The target is an Lrp/AsnC family transcriptional regulator from Allosediminivita pacifica, or possibly one domain of it. Its site consists mainly of a strand with backbone available for pairing, a neighboring helix, and the loop between them.

Target sequence: MAAPELPNAELAERAAVTPSTLARRLERLRTRGVLKGTRGLVHWPALGYEVEVSLRVTLDKTAPRAFDEFIAAAREVPEVLEIQTFLGSVDVRLAVIARDMAHYQQLYRERLLTLPHLADIEALMHVAQVKEGETVPL

Starting minibinder, 72 residues: GKIRVRMILEYRLLDGSIVEATARGKIDREKPVRAVDRMFKRLFKRAAKKMDPEDRKRFERYMKDYFEFFNQ

Predicted starting complex, target first:
């Protein structure tokens, strides 16, 4: 029996689990020592997520609870894997993944730009070119 | 209000090299769709200009849903 076809079968299985849930489960395994050798490294393209984005955000802090409200809303976005806060010119960094650029474009318009108290956003998008015939993200 | 936006694309080619492109602007968060789409389109055009024909063909195939190239 050949090894299971990883992209399609794995995508179907993982469709029941959001990216943020997967990230938390992997972090728990790392904390418990199960993933000692890799420290929770995930190769997202192999899981059907071809777009990785680091969003650097500056908030409009005239509202007293700008950080709290932003973070609470960002936690509700399944594609947001990580939220980091800073002191300085950048207030928050989000780690985001998406299946492809169409998914990211939709996510950006509908979920990320609608986050409360945004003033500036810088998106650093890493996209890995997929070889023909290896992945069908649609 | 308007949000200041900067997008940086790092696209990894099959040979491992990286093409980088940027786009920036201001987006009215209450009317974002057209402005967002224009920024992505500008970003992708700038990236494609830096690619040889074979890499550009692969890039455009990957980006087909976004470029609206197949909606003609």
């Amino acid at each position: 029996m050949a090894a299971p076809e990883l992209p399609n079968a794995e995508l179907a299985e993982r469709a029941a689990v959001t990216p943020s849930t997967l990230a938390r489960r992997l972090e728990r395994l790392r904390t418990r020592g199960v993933l000692k050798g890799t420290r929770g490294l995930v190769h997202w393209p192999a899981l059907g997520y071809e777009v990785e984005v680091s969003l650097r955000v500056t908030l409009d802090k005239t509202a007293p609870r700008a950080f709290d409200e932003f973070i609470a809303a960002a936690r509700e976005v399944p594609e947001v894997l990580e939220i980091q806060t800073f002191l300085g010119s950048v207030d928050v960094r989000l780690a985001v993944i998406a299946r492809d650029m169409a998914h990211y474009q939709q996510l950006y318009r509908e979920r990320l730009l609608t986050l409360p108290h945004l003033a500036d956003i810088e998106a650093l998008m890493h996209v890995a070119q997929v070889k023909e015939g290896e992945t069908v993200p649609l | 209000g308007k949000i200041r936006v900067r997008m940086i694309l790092e696209y990894r080619l099959l040979d491992g090299s990286i093409v980088e492109a940027t786009a920036r602007g201001k987006i009215d968060r209450e009317k974002p769709v057209r402005a967002v789409d224009r920024m992505f389109k500008r970003l992708f055009k700038r990236a494609a200009k830096k690619m040889d024909p074979e890499d550009r063909k692969r890039f455009e195939r990957y980006m087909k849903d976004y470029f609206e190239f197949f909606n003609q």

The binder's first strand pairs with target residues 119 to 129, while its helices meet the target helix around M101 to R109. All edits are in the binder, and any residue numbered 100 or higher is the target's. Every structure and outcome here is computed, and none is confirmed by experiment.

Binder R29, in a loop, hydrogen-bonds to the backbone of target L115. How is binding affected by R to K at position 29? It isn't, really, according to the prediction. Lysine finds no lasting contact, which suggests that the arginine's bond contributes little. The starting design remains the running best.

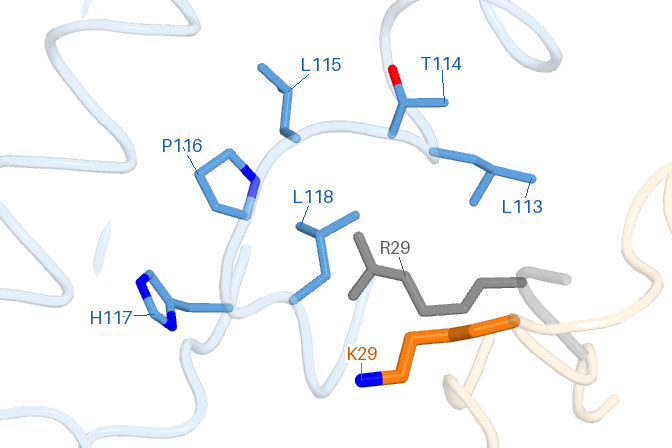
R to K at position 29 beside target L113 to L118, with the old side chain gray, the new one orange and the target's residues blue. Each close-up shows one of several predicted models, with close polar atoms joined by dashes; the text goes by what most predictions agree on, which may be fewer bonds.

Binder L9, on the first strand, rests against target V127, while R61 in the second helix has no regular target partner. Would L to S at position 9 with R to D at position 61 hurt the binder's grip? Yes, it is predicted to weaken binding. S9 touches target M125 instead, and binder Y62 leaves target M101. Losing a hydrophobic side chain beside V127 is a plausible cause, though the charge reversal may share the blame.

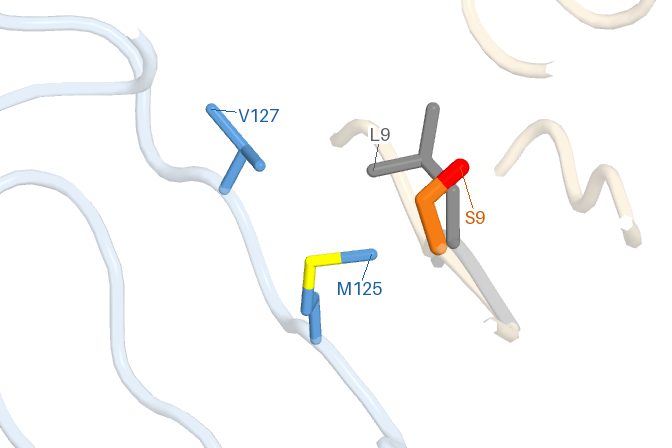
L to S at position 9, with target M125 and V127.

Binder E10 pairs with the backbone of target M125 and V127, lies against L124 and H126, and hydrogen-bonds to H126. Does E to W at position 10 make a weaker or stronger partner? Apparently neither, as modelled. Tryptophan keeps the pairing and packing without the H126 bond, so that bond looks dispensable.

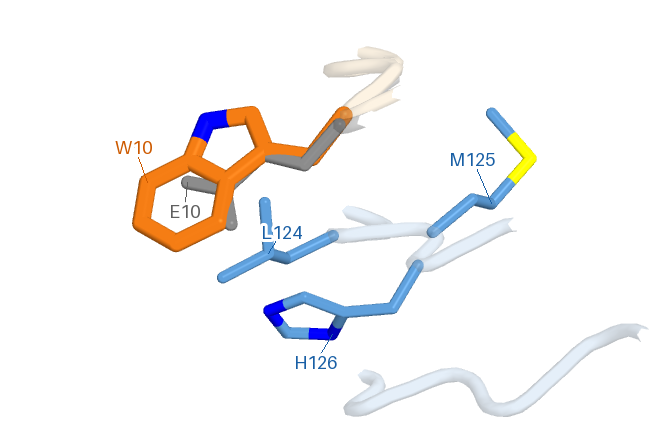
E to W at position 10, with target L124, M125 and H126.

Binder V36, in the first helix, sits against target Y108 and R109. Is V to I at position 36 an upgrade over the running best? No, it's a predicted downgrade. Isoleucine also reaches target L113, but binder I27 loses its own contact there. The extra carbon may crowd a space that valine already fills.

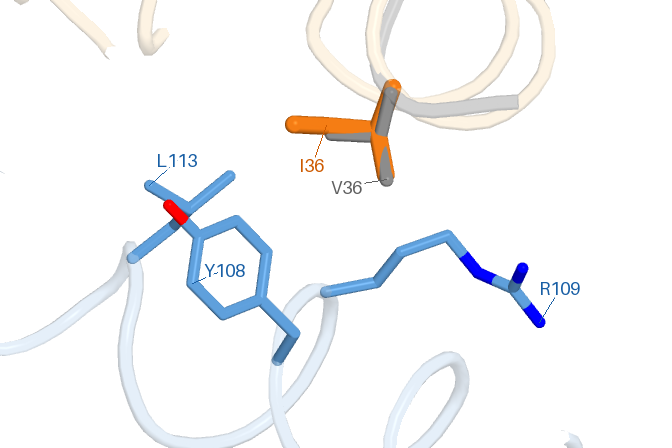
V to I at position 36, with target Y108, R109 and L113.

Early in the first strand, binder I3 touches target L118, D120 and I121. Should I expect I to V at position 3 to boost binding? No, expect no real change. Valine reaches the same residues, so the shorter branched side chain seems sufficient.

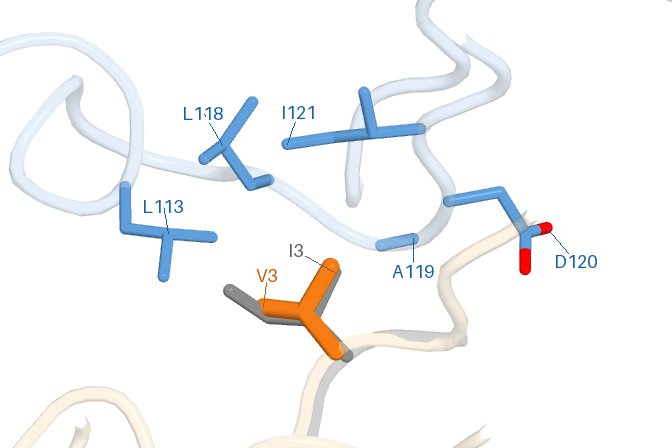
I to V at position 3, with target L113 and L118 to I121.

Binder Y66, in the second helix, has no consistent contact with the target. Is Y to L at position 66 something I'd regret ordering? Not really; computed binding is about the same. Leucine only grazes target M101 and A102, probably too lightly to matter.

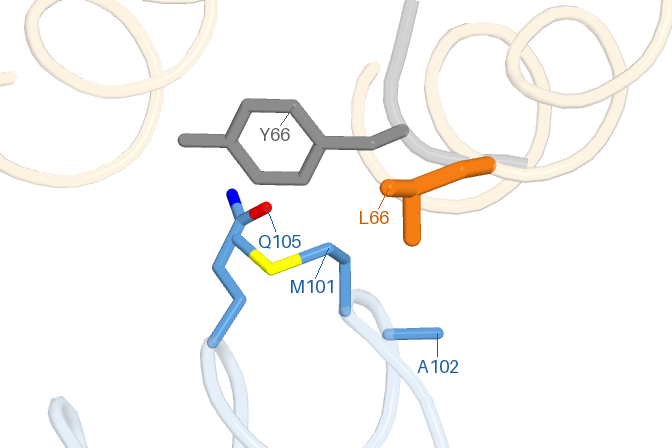
Y to L at position 66, with target M101, A102 and Q105.

Binder R4 pairs with the backbone of target A119 and I121 and forms a salt bridge with D120. What does R to Y at position 4 do to binding? It lowers the predicted strength. Tyrosine keeps the pairing and still lies against D120, but cannot complement its negative charge. The lost salt bridge is the likely cost.

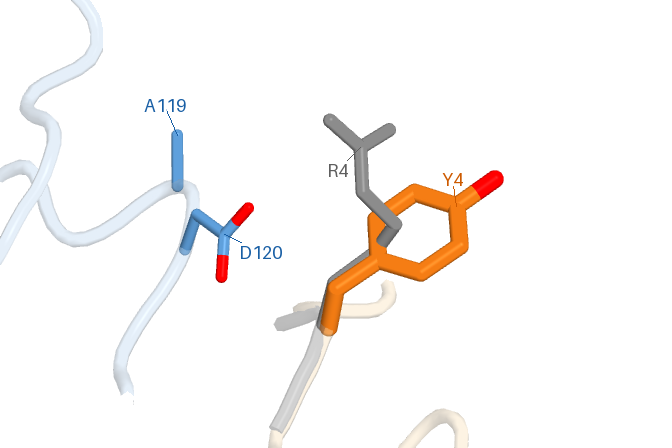
R to Y at position 4, with target A119 and D120.

Binder I8 touches target E122 and L124 and pairs with A123 and M125, while binder R12 pairs with target V127 and Q129. Would I to V at position 8 with R to N at position 12 loosen the grip? Yes, the modelled grip weakens. V8 loses the E122 contact, and N12 loses the backbone bond to Q129. Thinner packing or a frayed strand end could each be responsible.

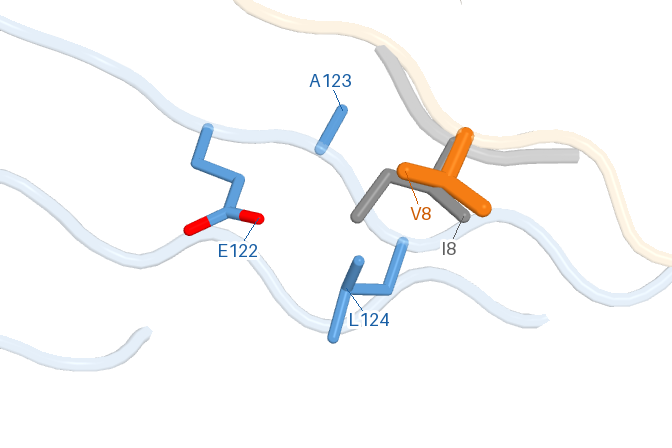
I to V at position 8, with target E122, A123 and L124.

On the first strand, binder Y11 lies against target V127 and Q129 and hydrogen-bonds to the latter. Is the variant with Y to R at position 11 a weaker or stronger partner? Weaker, the prediction suggests. The complex is too uncertain to read new contacts from, but a flexible, charged side chain probably covers hydrophobic V127 less well than a ring does.

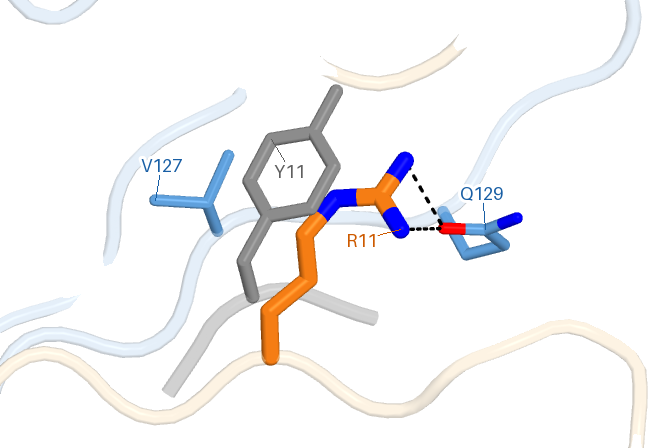
Y to R at position 11, with target V127 and Q129.

Binder R6 pairs with target I121 and A123 and forms a salt bridge with E122. Is R to K at position 6 an upgrade over the running best? Yes, it's a computed upgrade, and this variant becomes the running best. Lysine keeps the pairing and touches E122 without the salt bridge. Elsewhere, binder Y66 hydrogen-bonds to target Q105 and binder F70 settles against it. A small repositioning may help, since the local contacts do not explain the gain.

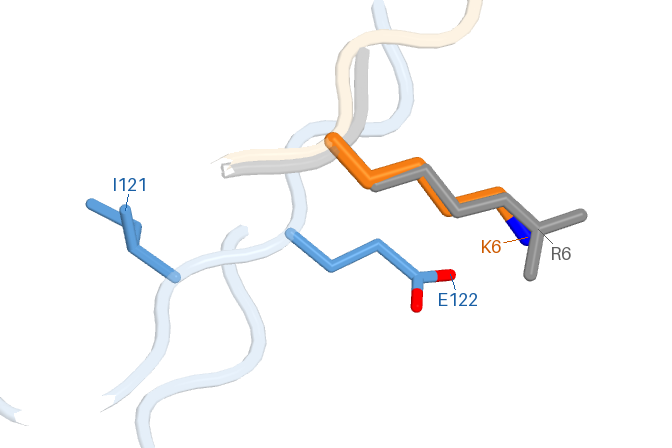
R to K at position 6, with target I121 and E122.

Binder K6 now lies beside target E122, and F40 in the first helix nestles among target M101, Y104, Q105 and Y108. Should I expect a boost from K to L at position 6 with F to L at position 40? No, expect a steep decline. No reliable arrangement of the complex emerges. Removing a well-surrounded ring could leave a cavity, and leucine may suit acidic E122 poorly, but the effects cannot be separated.

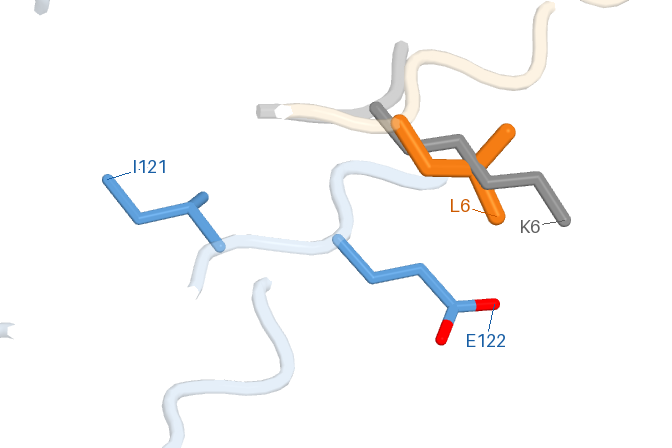
K to L at position 6, with target I121 and E122.

Binder V5, on the first strand, contacts target I121. Would I regret ordering V to A at position 5? No, it improves predicted binding, and A5 joins K6 in the running best. Alanine only brushes target Y108 and I121, while binder R29 shifts its hydrogen bond from the backbone of target L115 to that of L118. Less bulk may let the surrounding interface settle more comfortably.

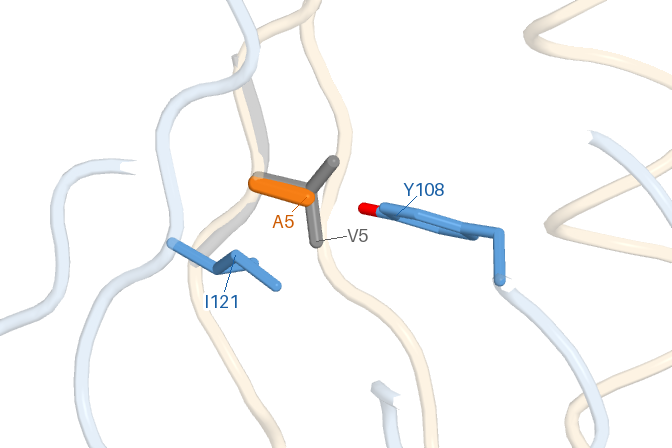
V to A at position 5, with target Y108 and I121.

In the running best, binder I8 pairs with target A123 and M125 and touches L124. How is binding affected by I to P at position 8? Very negatively, in the prediction. Proline touches E122 and L124, but the backbone bond to A123 disappears, as does the salt bridge between binder D37 and target R109. Proline has no amide hydrogen to donate, so it likely disrupts the pairing at its center.

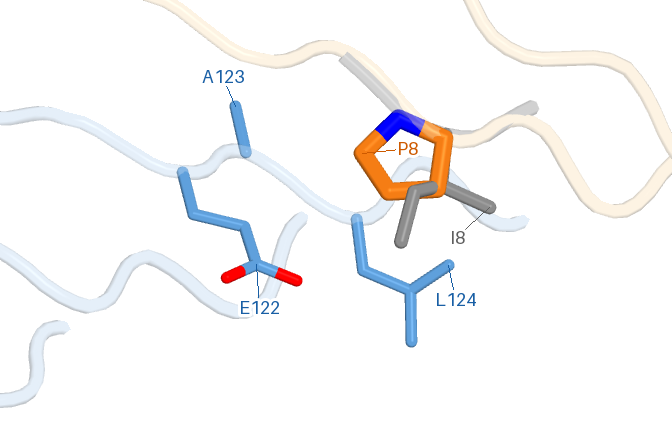
I to P at position 8, with target E122, A123 and L124.

Binder A5 lightly touches target Y108 and I121, and I27 on the second strand meets target L113. Would A to W at position 5 with I to W at position 27 hurt the grip? Yes, weaker binding is expected. W5 rests on I121 and W27 on L113, so the large rings reach no new partners. Crowding is plausible, from either edit or both.

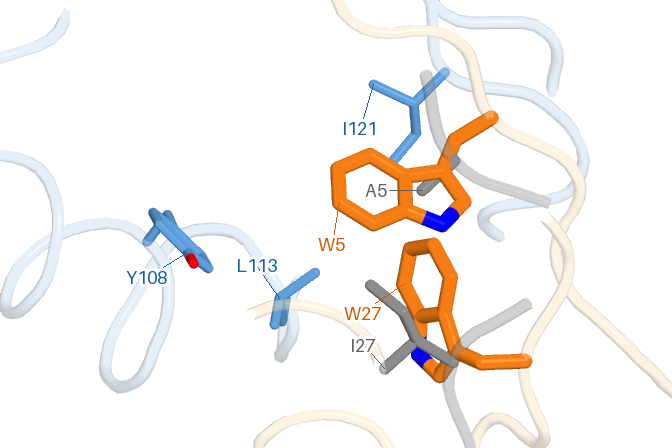
A to W at position 5 and I to W at position 27, with target Y108, L113 and I121.

Binder R12 pairs with target V127 and Q129, and F44 in the first helix touches target M101. Do R to V at position 12 and F to Y at position 44 make a weaker or stronger partner? Stronger, by prediction, and both edits enter the running best. V12 gives up the Q129 backbone bond but packs against H126 and A128. Y44 keeps M101 and hydrogen-bonds to Q105, which loses its bond to binder D37. Valine's preference for strands and tyrosine's hydroxyl could each help; neither is tested alone.

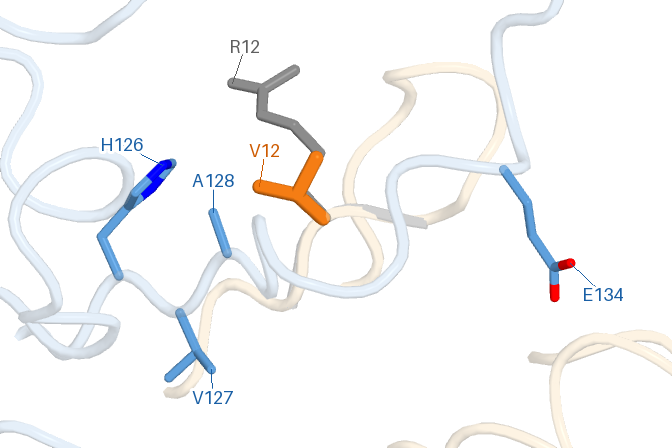
R to V at position 12, with target H126, V127, A128 and E134.

Binder E10 still pairs with the target strand, touches L124 and hydrogen-bonds to H126. Is E to Q at position 10 an upgrade over the running best? No, it's a sideways move in computed binding. Glutamine loses only the H126 bond, again suggesting that backbone pairing matters more here than charge.

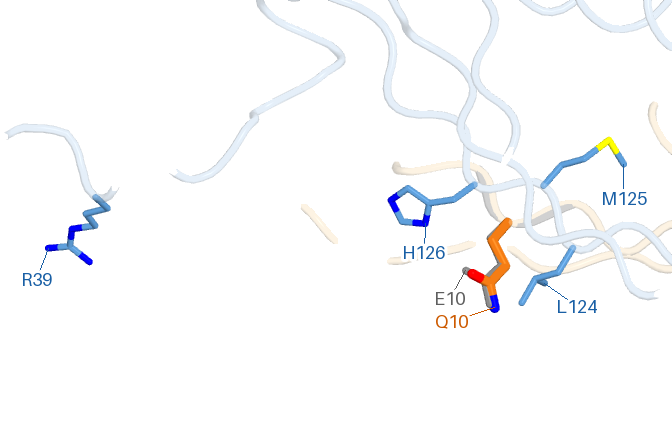
E to Q at position 10, with target R39 and L124 to H126.

Binder E10 thus stays, bonded to target H126, while R58 in the second helix skims target Q129. Should I expect E to Q at position 10 with R to E at position 58 to boost binding? No, expect much the same binding. Q10 again drops the H126 bond, and E58 gains a hydrogen bond to Q129. The new bond may do little more than replace one with water.

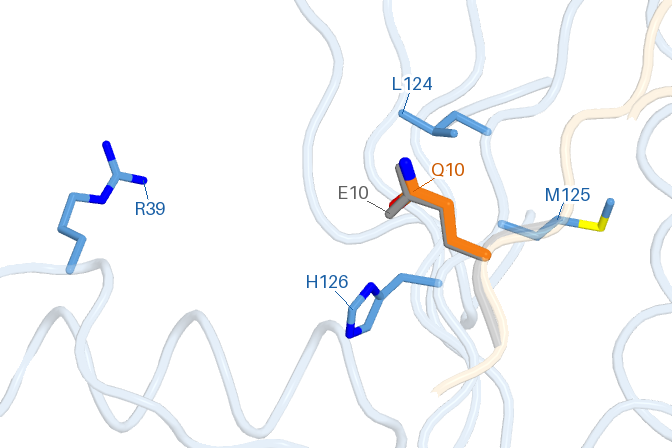
E to Q at position 10, near target R39, L124, M125 and H126.

Binder Y11 covers target V127 and hydrogen-bonds to Q129, while L43 in the first helix just reaches target M125. Would I regret ordering Y to F at position 11 with L to V at position 43? Not really; modelled binding holds steady. F11 stays on V127 without the hydrogen bond, and V43 remains at the fringe of M125. The ring therefore seems to be the useful part of Y11.

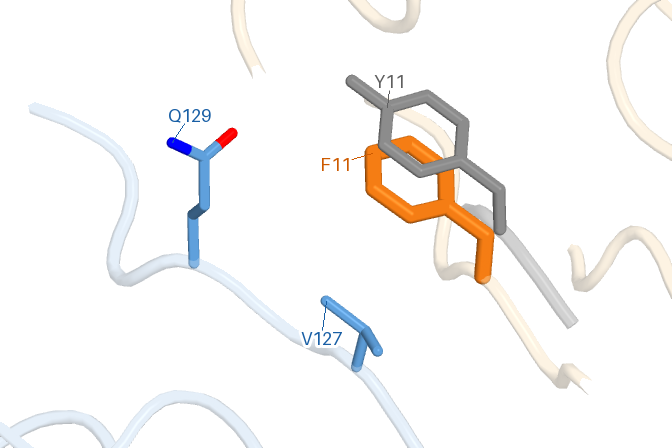
Y to F at position 11, with target V127 and Q129.

Binder V36 now rests against target Y108. How does V to F at position 36 affect binding? Predicted binding falls sharply. Phenylalanine touches Q105 as well as Y108, but its bulk probably disturbs the fit between the helices. That reading agrees with the milder loss from isoleucine.

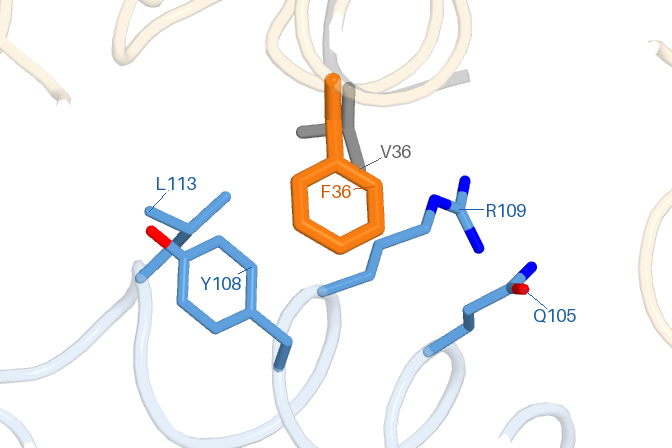
V to F at position 36, with target Q105, Y108, R109 and L113.

The best design overall carries V to A at position 5, R to K at position 6, R to V at position 12 and F to Y at position 44. It is predicted to bind far better than the start, with a confidently modelled interface.

Final sequence: GKIRAKMILEYVLLDGSIVEATARGKIDREKPVRAVDRMFKRLYKRAAKKMDPEDRKRFERYMKDYFEFFNQ

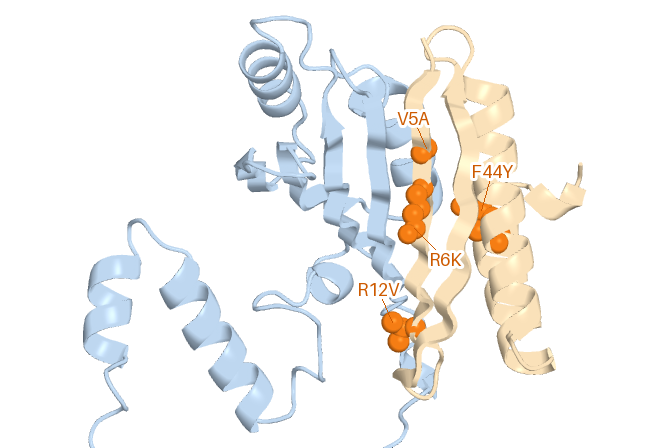
The final complex, with the target pale blue, the binder pale orange and the side chains that differ from the start as orange spheres.

For this target, the predictions favor an unbroken binder strand whose positions 4, 6, 8, 10 and 12 pair with the target backbone from A119 to V127. Along that strand they favor arginine at 4 for target D120, a small residue at 5, lysine over arginine at 6, and an aromatic ring at 11 over target V127. Combined edits give less direct support for hydrophobic side chains at 8, 9 and 12. Binder positions 3, 10, 29, 43, 58 and 66 tolerate the replacements tried.

Against the target helix, the favored binder has a compact valine at 36, phenylalanine at 40 among target M101, Y104, Q105 and Y108, and tyrosine at 44 reaching Q105, although neither ring is tested in isolation. The predictions argue against proline in the paired strand, losing the charge at 4, arginine at 11, tryptophans at 5 and 27 together, and extra bulk at 36, even when it touches more of the target.